# Designing a minibinder for an invasion associated locus B family protein

The target is an invasion associated locus B family protein from Erythrobacteraceae.

Target sequence: MKPIYLQVTAAIAAGLGLSASAACAQQPATQPPQQTAAPDDMSWNDAPQTKGDWVYRTAGSESFAEFHSPTREMLFQMNCTADRQIFIAAASSTLAEGAITIRTETQARTLSAAAREGWRVAVLRPSDPLLDAMAITKGRFAVEMAGQPSLYLPAWAEVTRVIEDCR

Starting minibinder: QKEDSDIFSRYMNAIKKLYERLSRDPNSPDYKDLKKFSKDFLKKNPDEYDKLRDLLLKIKDPKDKRKFLRYFRKYQELDKLIHKQ

Co-folded model of the target and the binder:
């Protein structure tokens, strides 16, 4: 049984669909920025996992997932704050503000980040679906910042735990 | 869809129960059973991890997402324990 308002919607979609078959080659779906921003998607698939390990720790009511290099340098951190926000911090070779791009198998997101003494820091709501994508991505996720080498971090239980703590 | 959800629920319930028993007695024979179960499951169902991931991405209810993520973390912990020994 077809609802009447589906027929109206179908008529609108059919009109757009007929015009769009020629316009699809010219529509926003051909926007190079998302596709050209995605050329890095293929390069990160070939990159080796960043050496190091995750450390989970707590301090008061906050929890942390910290990724440390083999020389014990902290390269990346996810923090569930006392007021239940997720902070993402990536070690930065510059003091300039900029972006942090997170890439997973299912999505990539560029986050606005503030500079904080050798770090770029972004804030996410605990319910942000990017967090789910980071936790469940197969193998690893990428942390990219312009002008420095990217990180390719394993999606291990420490990442999942900090997210769980905040929900 | 229903079959995928049913398989996921049975797998996560089995892992949850074995994990709870291990927590009570780390020297329990159930720990060996959990390691064998995890290895056999992954060998027989190589794409089940992809199915679990896909199910999480489809869950819209925040409470269900939190519950799923908690079970998924327990699987990650057990997988790491099995492969690091």
């Amino acid at each position: 049984m077809k609802p009447i308002y589906l027929q109206v919607t179908a008529a609108i979609a059919a009109g757009l669909g007929l015009s769009a078959s020629a316009a699809c080659a010219q529509q926003p779906a051909t926007q190079p920025p998302q596709q050209t921003a995605a050329p890095d998607d293929m390069s990160w698939n070939d990159a080796p996992q960043t050496k190091g390990d995750w450390v989970y720790r707590t301090a008061g009511s906050e929890s942390f997932a910290e990724f440390h290099s083999p020389t014990r340098e902290m390269l990346f951190q996810m923090n569930c704050t006392a007021d239940r926000q997720i902070f993402i911090a990536a070690a930065s070779s510059t003091l300039a503000e900029g972006a942090i791009t997170i890439r997973t198998e299912t999505q990539a997101r560029t986050l606005s980040a503030a500079a904080r003494e050798g770090w770029r820091v972004a804030v996410l709501r605990p319910s942000d679906p990017l967090l789910d994508a980071m936790a469940i991505t197969k193998g690893r996720f990428a942390v990219e910042m312009a002008g420095q080498p990217s990180l390719y971090l394993p999606a291990w239980a420490e990442v999942t735990r900090v997210i769980e703590d905040c929900r | 869809q229903k079959e995928d959800s049913d398989i996921f629920s049975r797998y996560m319930n089995a892992i949850k129960k074995l994990y709870e028993r291990l927590s009570r007695d780390p020297n329990s024979p159930d720990y060996k059973d959990l390691k064998k179960f995890s290895k056999d499951f992954l060998k027989k169902n190589p794409d089940e991890y992809d199915k679990l991931r896909d199910l999480l991405l489809k869950i819209k209810d925040p409470k269900d997402k939190r519950k799923f993520l908690r079970y998924f973390r327990k699987y990650q912990e057990l997988d790491k324990l099995i492969h690091k020994q």

All structures and outcomes here are computed predictions, and none has been tested in the laboratory.

## Trial 1

Two substitutions change the binder's third helix: leucine 69 to isoleucine and glutamine 76 to tyrosine. Leu69 rests against the target's Thr160 and Ile163. Gln76 touches the target's Ala157 and hydrogen-bonds to Thr160 and the backbone of Ala135 and Ala155.

The variant is far less likely to bind, by the model, which cannot place it reliably. A bulky ring probably cannot reproduce the amide's hydrogen bonds, though the β-branched isoleucine may also fit poorly.

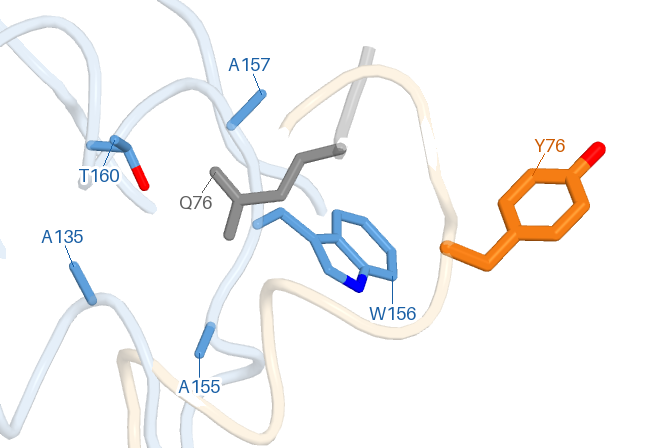
Glutamine 76 to tyrosine, laid onto the earlier pose near target Ala135, Ala155 and Thr160, with the old side chain gray, the new one orange and target residues blue. Dashes in these pictures mark polar contacts in a single prediction; a bond that most other predictions lack is treated as absent in the text.

## Trial 2

Proline 46 to alanine comes with arginine 66 to lysine. Pro46, in the binder's second helix, has no steady target contact; Arg66, in the third, lies against the target's Arg167.

The modelled interface improves, and this becomes the running best. Lys66 keeps the contact and adds a hydrogen bond to Arg167's backbone. The pose shifts, and the binder's Arg53 gains a hydrogen bond to the backbone of target Ile136 and contact with Lys138. Removing a proline may also steady the helix, so either substitution could be responsible.

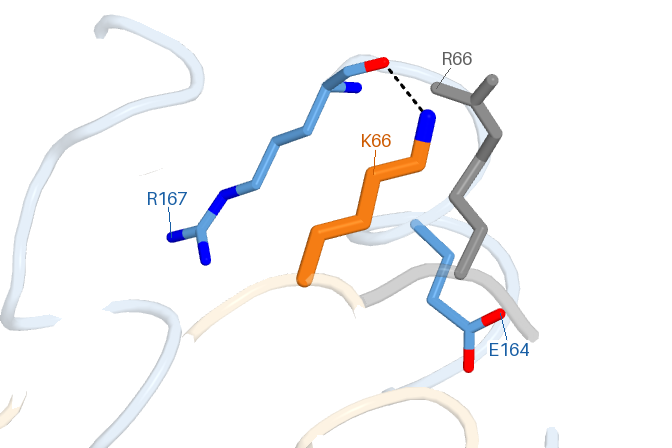
Arginine 66 to lysine near target Glu164 and Arg167, with the old binder laid onto the new pose.

## Trial 3

The binder's third helix takes phenylalanine 68 to tyrosine and phenylalanine 72 to aspartate. Phe68 makes no lasting target contact, while Phe72 sits against the target's Ile136.

Predicted binding is much weaker, with no dependable pose. The likelier cause is aspartate, whose charge is costly to bury against an isoleucine.

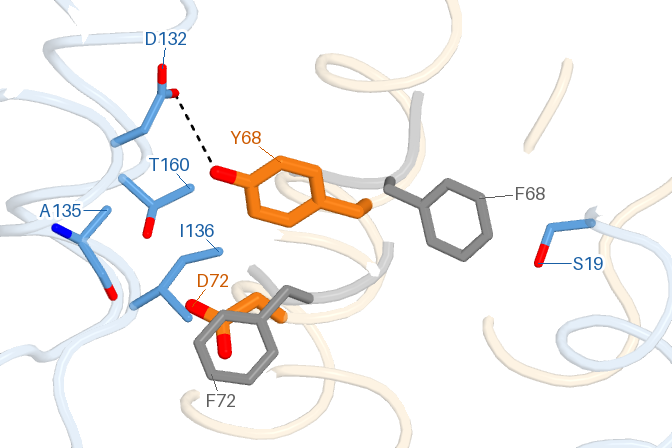
Phenylalanine 72 to aspartate and phenylalanine 68 to tyrosine, with target Asp132, Ala135 and Ile136.

## Trial 4

Arginine 53 to aspartate and lysine 66 to aspartate reverse two binder charges. Arg53 touches the target's Ile136 and Lys138 and hydrogen-bonds to Ile136's backbone; Lys66 both touches and hydrogen-bonds to the target's Arg167.

The modelled interface deteriorates sharply, leaving the placement uncertain. Aspartate is short and cannot donate hydrogen bonds, so it probably replaces neither side chain, even with positive target residues nearby.

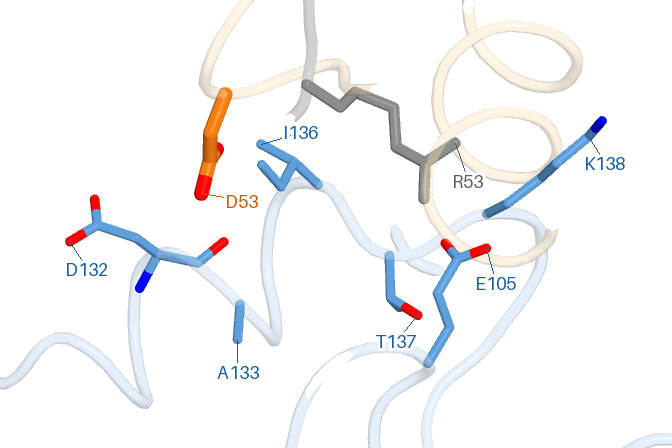
Arginine 53 to aspartate, laid onto the earlier pose near target Glu105, Ile136 and Lys138.

## Trial 5

Here the substitutions are leucine 69 to lysine and glutamine 76 to tyrosine. The binder's Leu69 contacts target Thr160, Ile163 and Glu164. Gln76 makes its hydrogen bonds and touches target Trp156 and Ala157.

The model finds binding far less likely and settles on no trustworthy pose. Tyrosine is shared with trial 1, which casts suspicion on it, but a charge replacing the packed leucine could be damaging too.

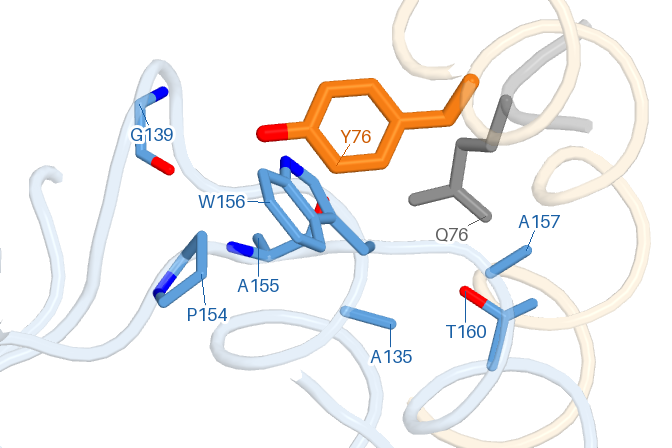
Glutamine 76 to tyrosine, laid onto the earlier pose among target Ala135, Ala155, Trp156 and Thr160.

## Trial 6

Isoleucine 15 to leucine accompanies arginine 73 to tyrosine. Ile15, in the binder's first helix, has no regular target partner. Arg73 lies along the target's Ala157, Thr160, Arg161 and Glu164, forming a salt bridge with Glu164 despite Arg161's nearby positive charge.

The variant is predicted to bind much more weakly, and its position is unresolved. Tyrosine probably lacks both the charge and the flexibility needed along this target helix.

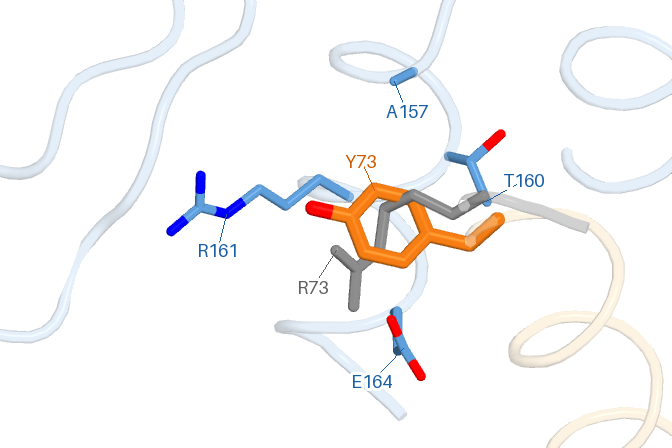
Arginine 73 to tyrosine beside target Ala157, Thr160, Arg161 and Glu164.

## Trial 7

This trial pairs phenylalanine 41 to leucine with glutamine 76 to valine. The binder's Phe41 has no steady target contact, whereas Gln76 bonds to target Ala135, Ala155 and Thr160.

Binding becomes far less likely, by the model, and no convincing complex forms. Valine is small, so excess bulk would not explain this result. Loss of the amide's hydrogen bonds fits both valine and tyrosine, although Phe41 may matter to the fold.

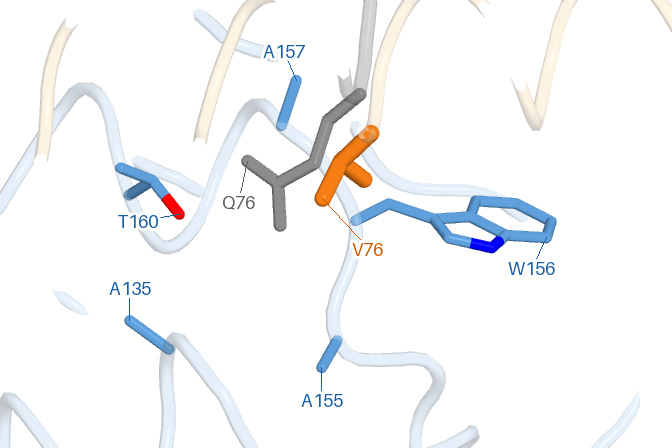
Glutamine 76 to valine near target Ala135, Ala155 and Thr160.

## Trial 8

Phenylalanine 37 to isoleucine is combined with lysine 65 to arginine. Phe37, in the binder's second helix, does not consistently reach the target; Lys65 lies against target Asp132 in a salt bridge.

Predicted binding is essentially unchanged, and the running best stays. Arg65 preserves the salt bridge but sits near the target's positive Arg167, so attraction and repulsion may offset each other.

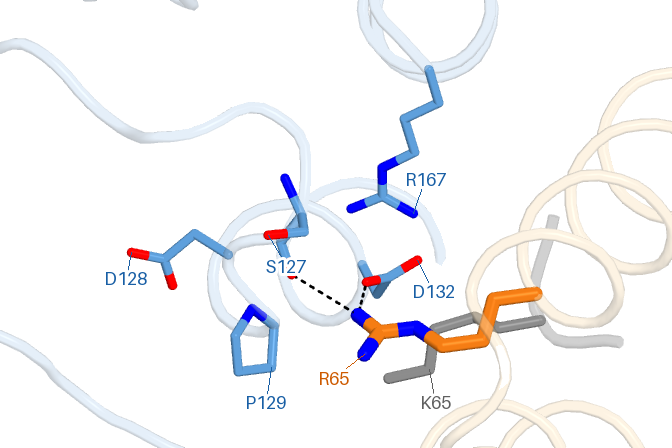
Lysine 65 to arginine near target Asp132 and Arg167.

## Trial 9

The substitutions are leucine 52 to phenylalanine and lysine 84 to phenylalanine. The binder's Leu52 has no lasting target contact, and Lys84, in its tail, touches target Trp156.

The modelled interface is about as good as before, and neither substitution is kept. Neither ring engages the target steadily, while a shift in pose brings the binder's Leu56 against target Asp132. The tail's contact appears dispensable.

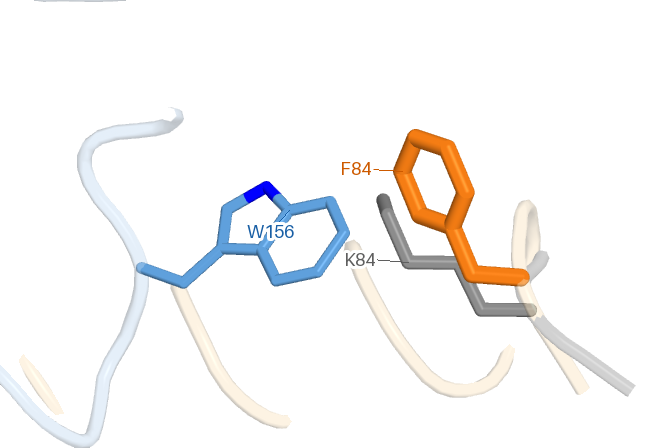
Lysine 84 to phenylalanine with target Trp156.

## Trial 10

Next come phenylalanine 37 to glutamate and lysine 65 to leucine. Again, the binder's Phe37 lacks a steady target contact and Lys65 pairs with target Asp132.

This variant is predicted to bind more tightly and becomes the running best. Leu65 only grazes the target's Asp132 and Arg167, and the binder's Arg53 and Leu69 lose some packing, so the contacts do not explain the gain. Glu37, still away from the target, could act indirectly. The salt bridge is evidently not required in the model.

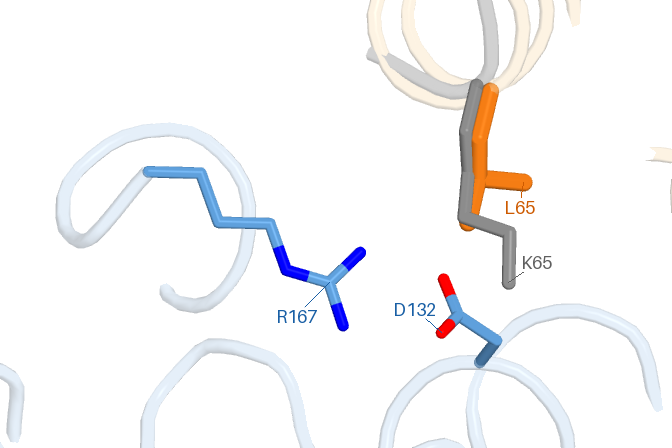
Lysine 65 to leucine near target Asp132 and Arg167.

## Trial 11

The binder's second helix receives aspartate 50 to phenylalanine and leucine 56 to asparagine. Asp50 forms a salt bridge with target Lys138, and Leu56 rests on target Ile136.

The modelled interface deteriorates greatly. Neither new residue holds a target contact, and the binder's Arg53 leaves Lys138, although Gln76 gains contact with target Trp156. Losing a charge pair and part of the nonpolar cover over Ile136 probably loosens this helix's grip.

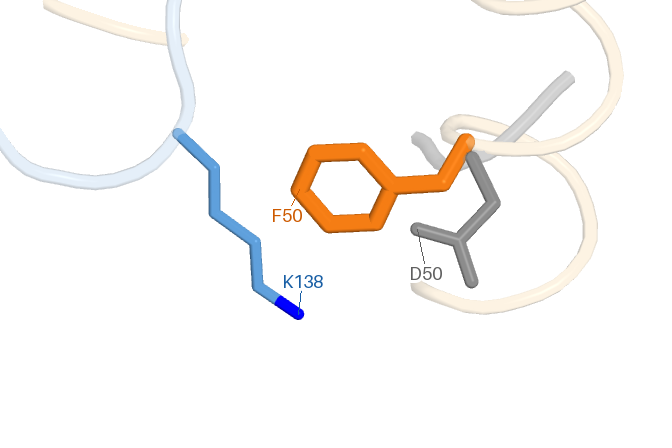
Aspartate 50 to phenylalanine with target Lys138.

## Trial 12

Leucine 65 to alanine is tried with arginine 73 to phenylalanine. The binder's Leu65 brushes target Asp132 and Arg167, while Arg73 runs along the target helix and pairs with Glu164.

The design is much less likely to bind, by the model, and cannot be positioned with confidence. As in trial 6, an uncharged ring replaces Arg73, suggesting that its reach and salt bridge matter. Shortening Leu65 may contribute.

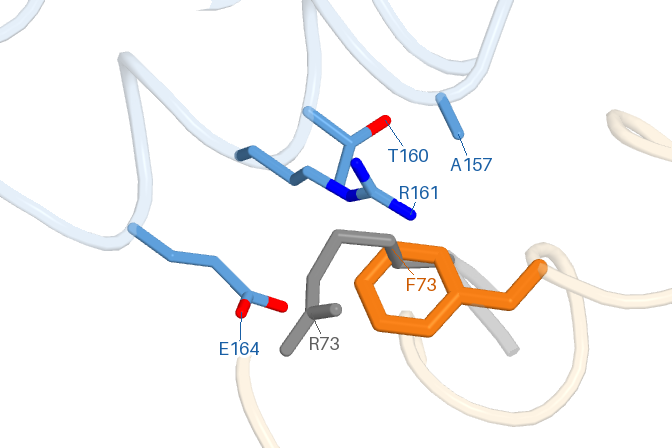
Arginine 73 to phenylalanine beside target Ala157, Thr160, Arg161 and Glu164.

## Trial 13

Arginine 70 to glutamate and glutamate 77 to aspartate alter the binder's third helix. Arg70 lightly touches target Glu164, and Glu77 just reaches target Ala157.

Predicted binding weakens markedly. Asp77 keeps its faint contact, and Glu70 makes a backbone hydrogen bond with Glu164 but brings two negative charges together. The binder's Arg53 loses its hydrogen bond to target Ile136, while Tyr49 gains one. Repulsion at Glu164 is a plausible cause.

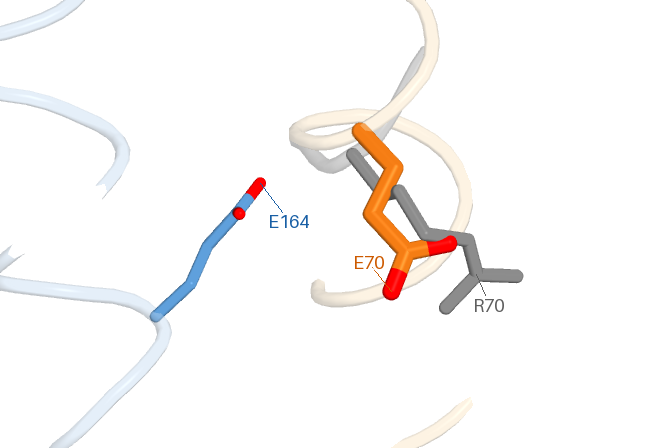
Arginine 70 to glutamate beside target Glu164.

## Trial 14

The pair here is asparagine 45 to histidine and lysine 80 to histidine. The binder's Asn45 has no regular target partner; Lys80 touches target Trp156 and forms salt bridges with target Asp53 and Glu158.

The model rates binding more likely, making this the running best. His80 gives up the salt bridges but stays against Trp156, which the binder's Gln76 now touches too. A ring may suit the tryptophan, and exposed salt bridges often contribute little. His45 makes no steady contact, but an indirect effect remains possible.

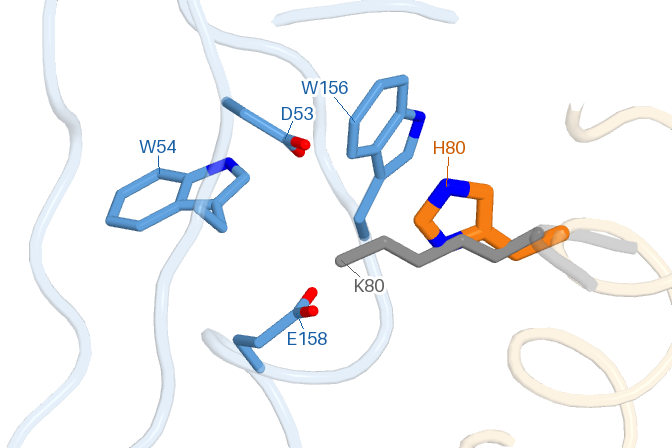
Lysine 80 to histidine with target Asp53, Trp156 and Glu158.

## Trial 15

Proline 26 to glutamate arrives with tyrosine 49 to alanine. Pro26 sits in a binder loop without steady target contact; Tyr49, in the second helix, skims target Ile136 and Lys138.

The modelled interface improves, and both substitutions pass into the running best. Neither new residue engages the target. Elsewhere, the binder's Leu65 settles against target Arg167, and Lys66 hydrogen-bonds to the backbone of target Glu164 while nearing the positive Arg84. The binder's Arg53 loses a salt bridge to target Glu105, and Gln76 leaves Trp156. Removing the ring may let the helices reseat, but the cause is uncertain.

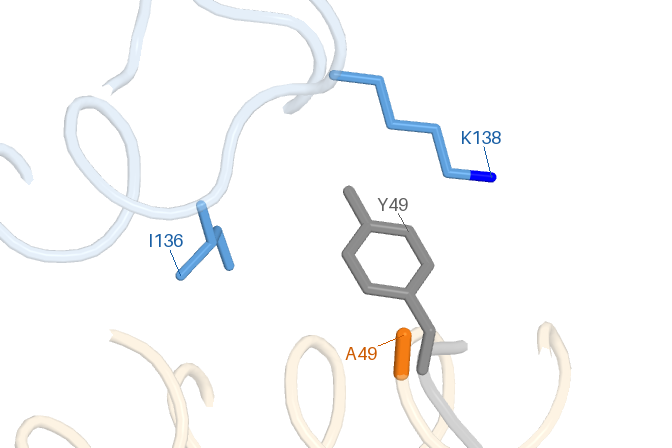
Tyrosine 49 to alanine near target Ile136 and Lys138.

## Trial 16

Glutamine 76 to isoleucine is paired with histidine 80 to valine. The binder's Gln76 still bonds to target Ala135, Ala155 and Thr160, and His80 leans on target Trp156.

The variant is predicted to bind far more weakly, with no reliable placement. Like tyrosine and valine, isoleucine lacks the amide that probably anchors this site, though losing the ring at position 80 may add to the cost.

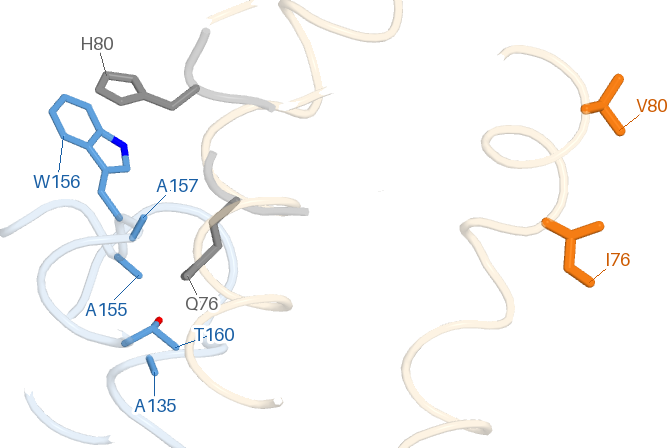
Glutamine 76 to isoleucine and histidine 80 to valine, laid onto the earlier pose near target Ala135, Ala155, Trp156 and Thr160.

## Trial 17

Aspartate 25 to threonine changes a binder loop, and leucine 52 to alanine changes the second helix. Neither original residue contacts the target consistently.

The modelled interface deteriorates severely. The new residues make no steady contact either, though the binder's Leu65 loses its hold on target Arg167. Direct contacts explain little here. Position 52 tolerated phenylalanine in trial 9, so the fold may need bulk there, or Asp25 may support its loop.

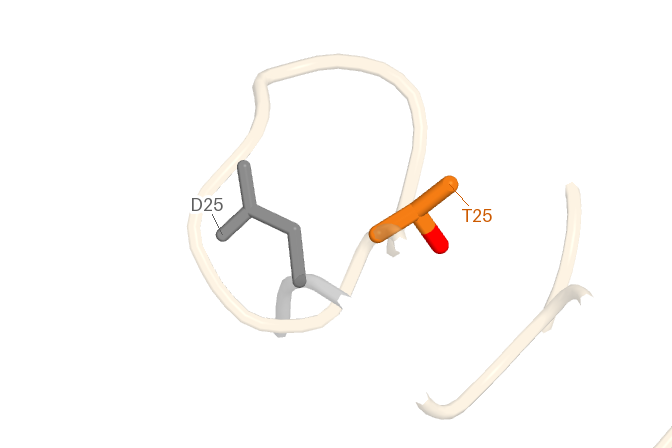
Aspartate 25 to threonine, with no target residue close enough to draw.

## Trial 18

Arginine 70 to phenylalanine comes with glutamate 77 to arginine. The binder's Arg70 now rests against target Glu164, and Glu77 grazes target Ala157.

By the model, binding is far less likely. Arg77 packs against Ala157, but Phe70 has no steady target contact, and the binder's Lys66 loses its hydrogen bond to Glu164's backbone. Together with trial 13, this suggests that Arg70 helps hold Glu164, although both trials also replace Glu77.

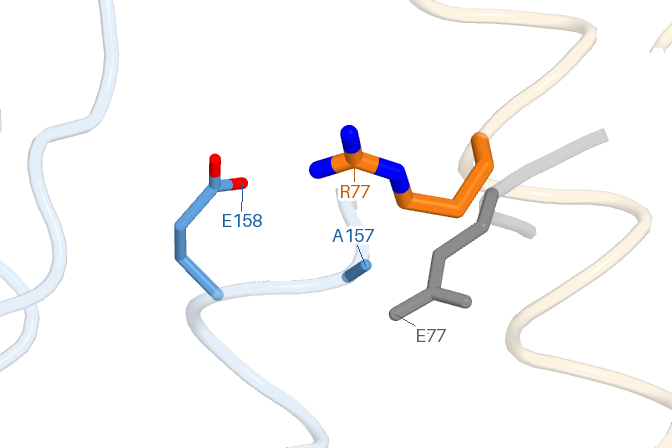
Glutamate 77 to arginine near target Ala157 and Glu158.

## The final design

The best design overall comes from trial 15 and carries the substitutions of trials 2, 10, 14 and 15. It is predicted to bind far more tightly than the starting design, with a confidently modelled interface.

Final sequence: QKEDSDIFSRYMNAIKKLYERLSRDENSPDYKDLKKESKDFLKKHADEADKLRDLLLKIKDPKDLKKFLRYFRKYQELDHLIHKQ

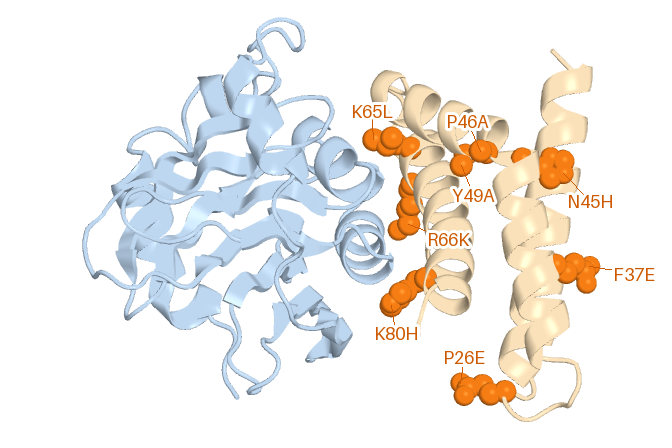
The whole final complex, with the target pale blue, the binder pale orange and side chains that differ from the start as orange spheres.

## What this target wants from a binder

Because every trial pairs substitutions, preferences at single positions remain inferences. The predictions most consistently favor glutamine at binder position 76, bonding to the target's Thr160 and the backbone of Ala135 and Ala155. They also favor arginines at binder positions 73 and 70, beside target Glu164.

The target's Ile136 appears to want nonpolar cover, supplied by the binder's Leu56, Leu57 and Phe72, while binder Leu69 sits against target Thr160. Around this center, the predictions favor long hydrogen-bond donors, Arg53 and Lys66, reaching the target's backbone, and binder Asp50 opposite target Lys138. At the edges, binder Leu65 and His80 serve without salt bridges, and a small alanine suffices at position 49.

The predictions disfavor aromatic or branched nonpolar residues at binder position 76, rings at 70 or 73, acids at 53, 66, 70 or 72, and polar replacements for the leucines at 56 and 69. They also argue for care in trimming residues such as the binder's Leu52, which may support the interface without touching the target.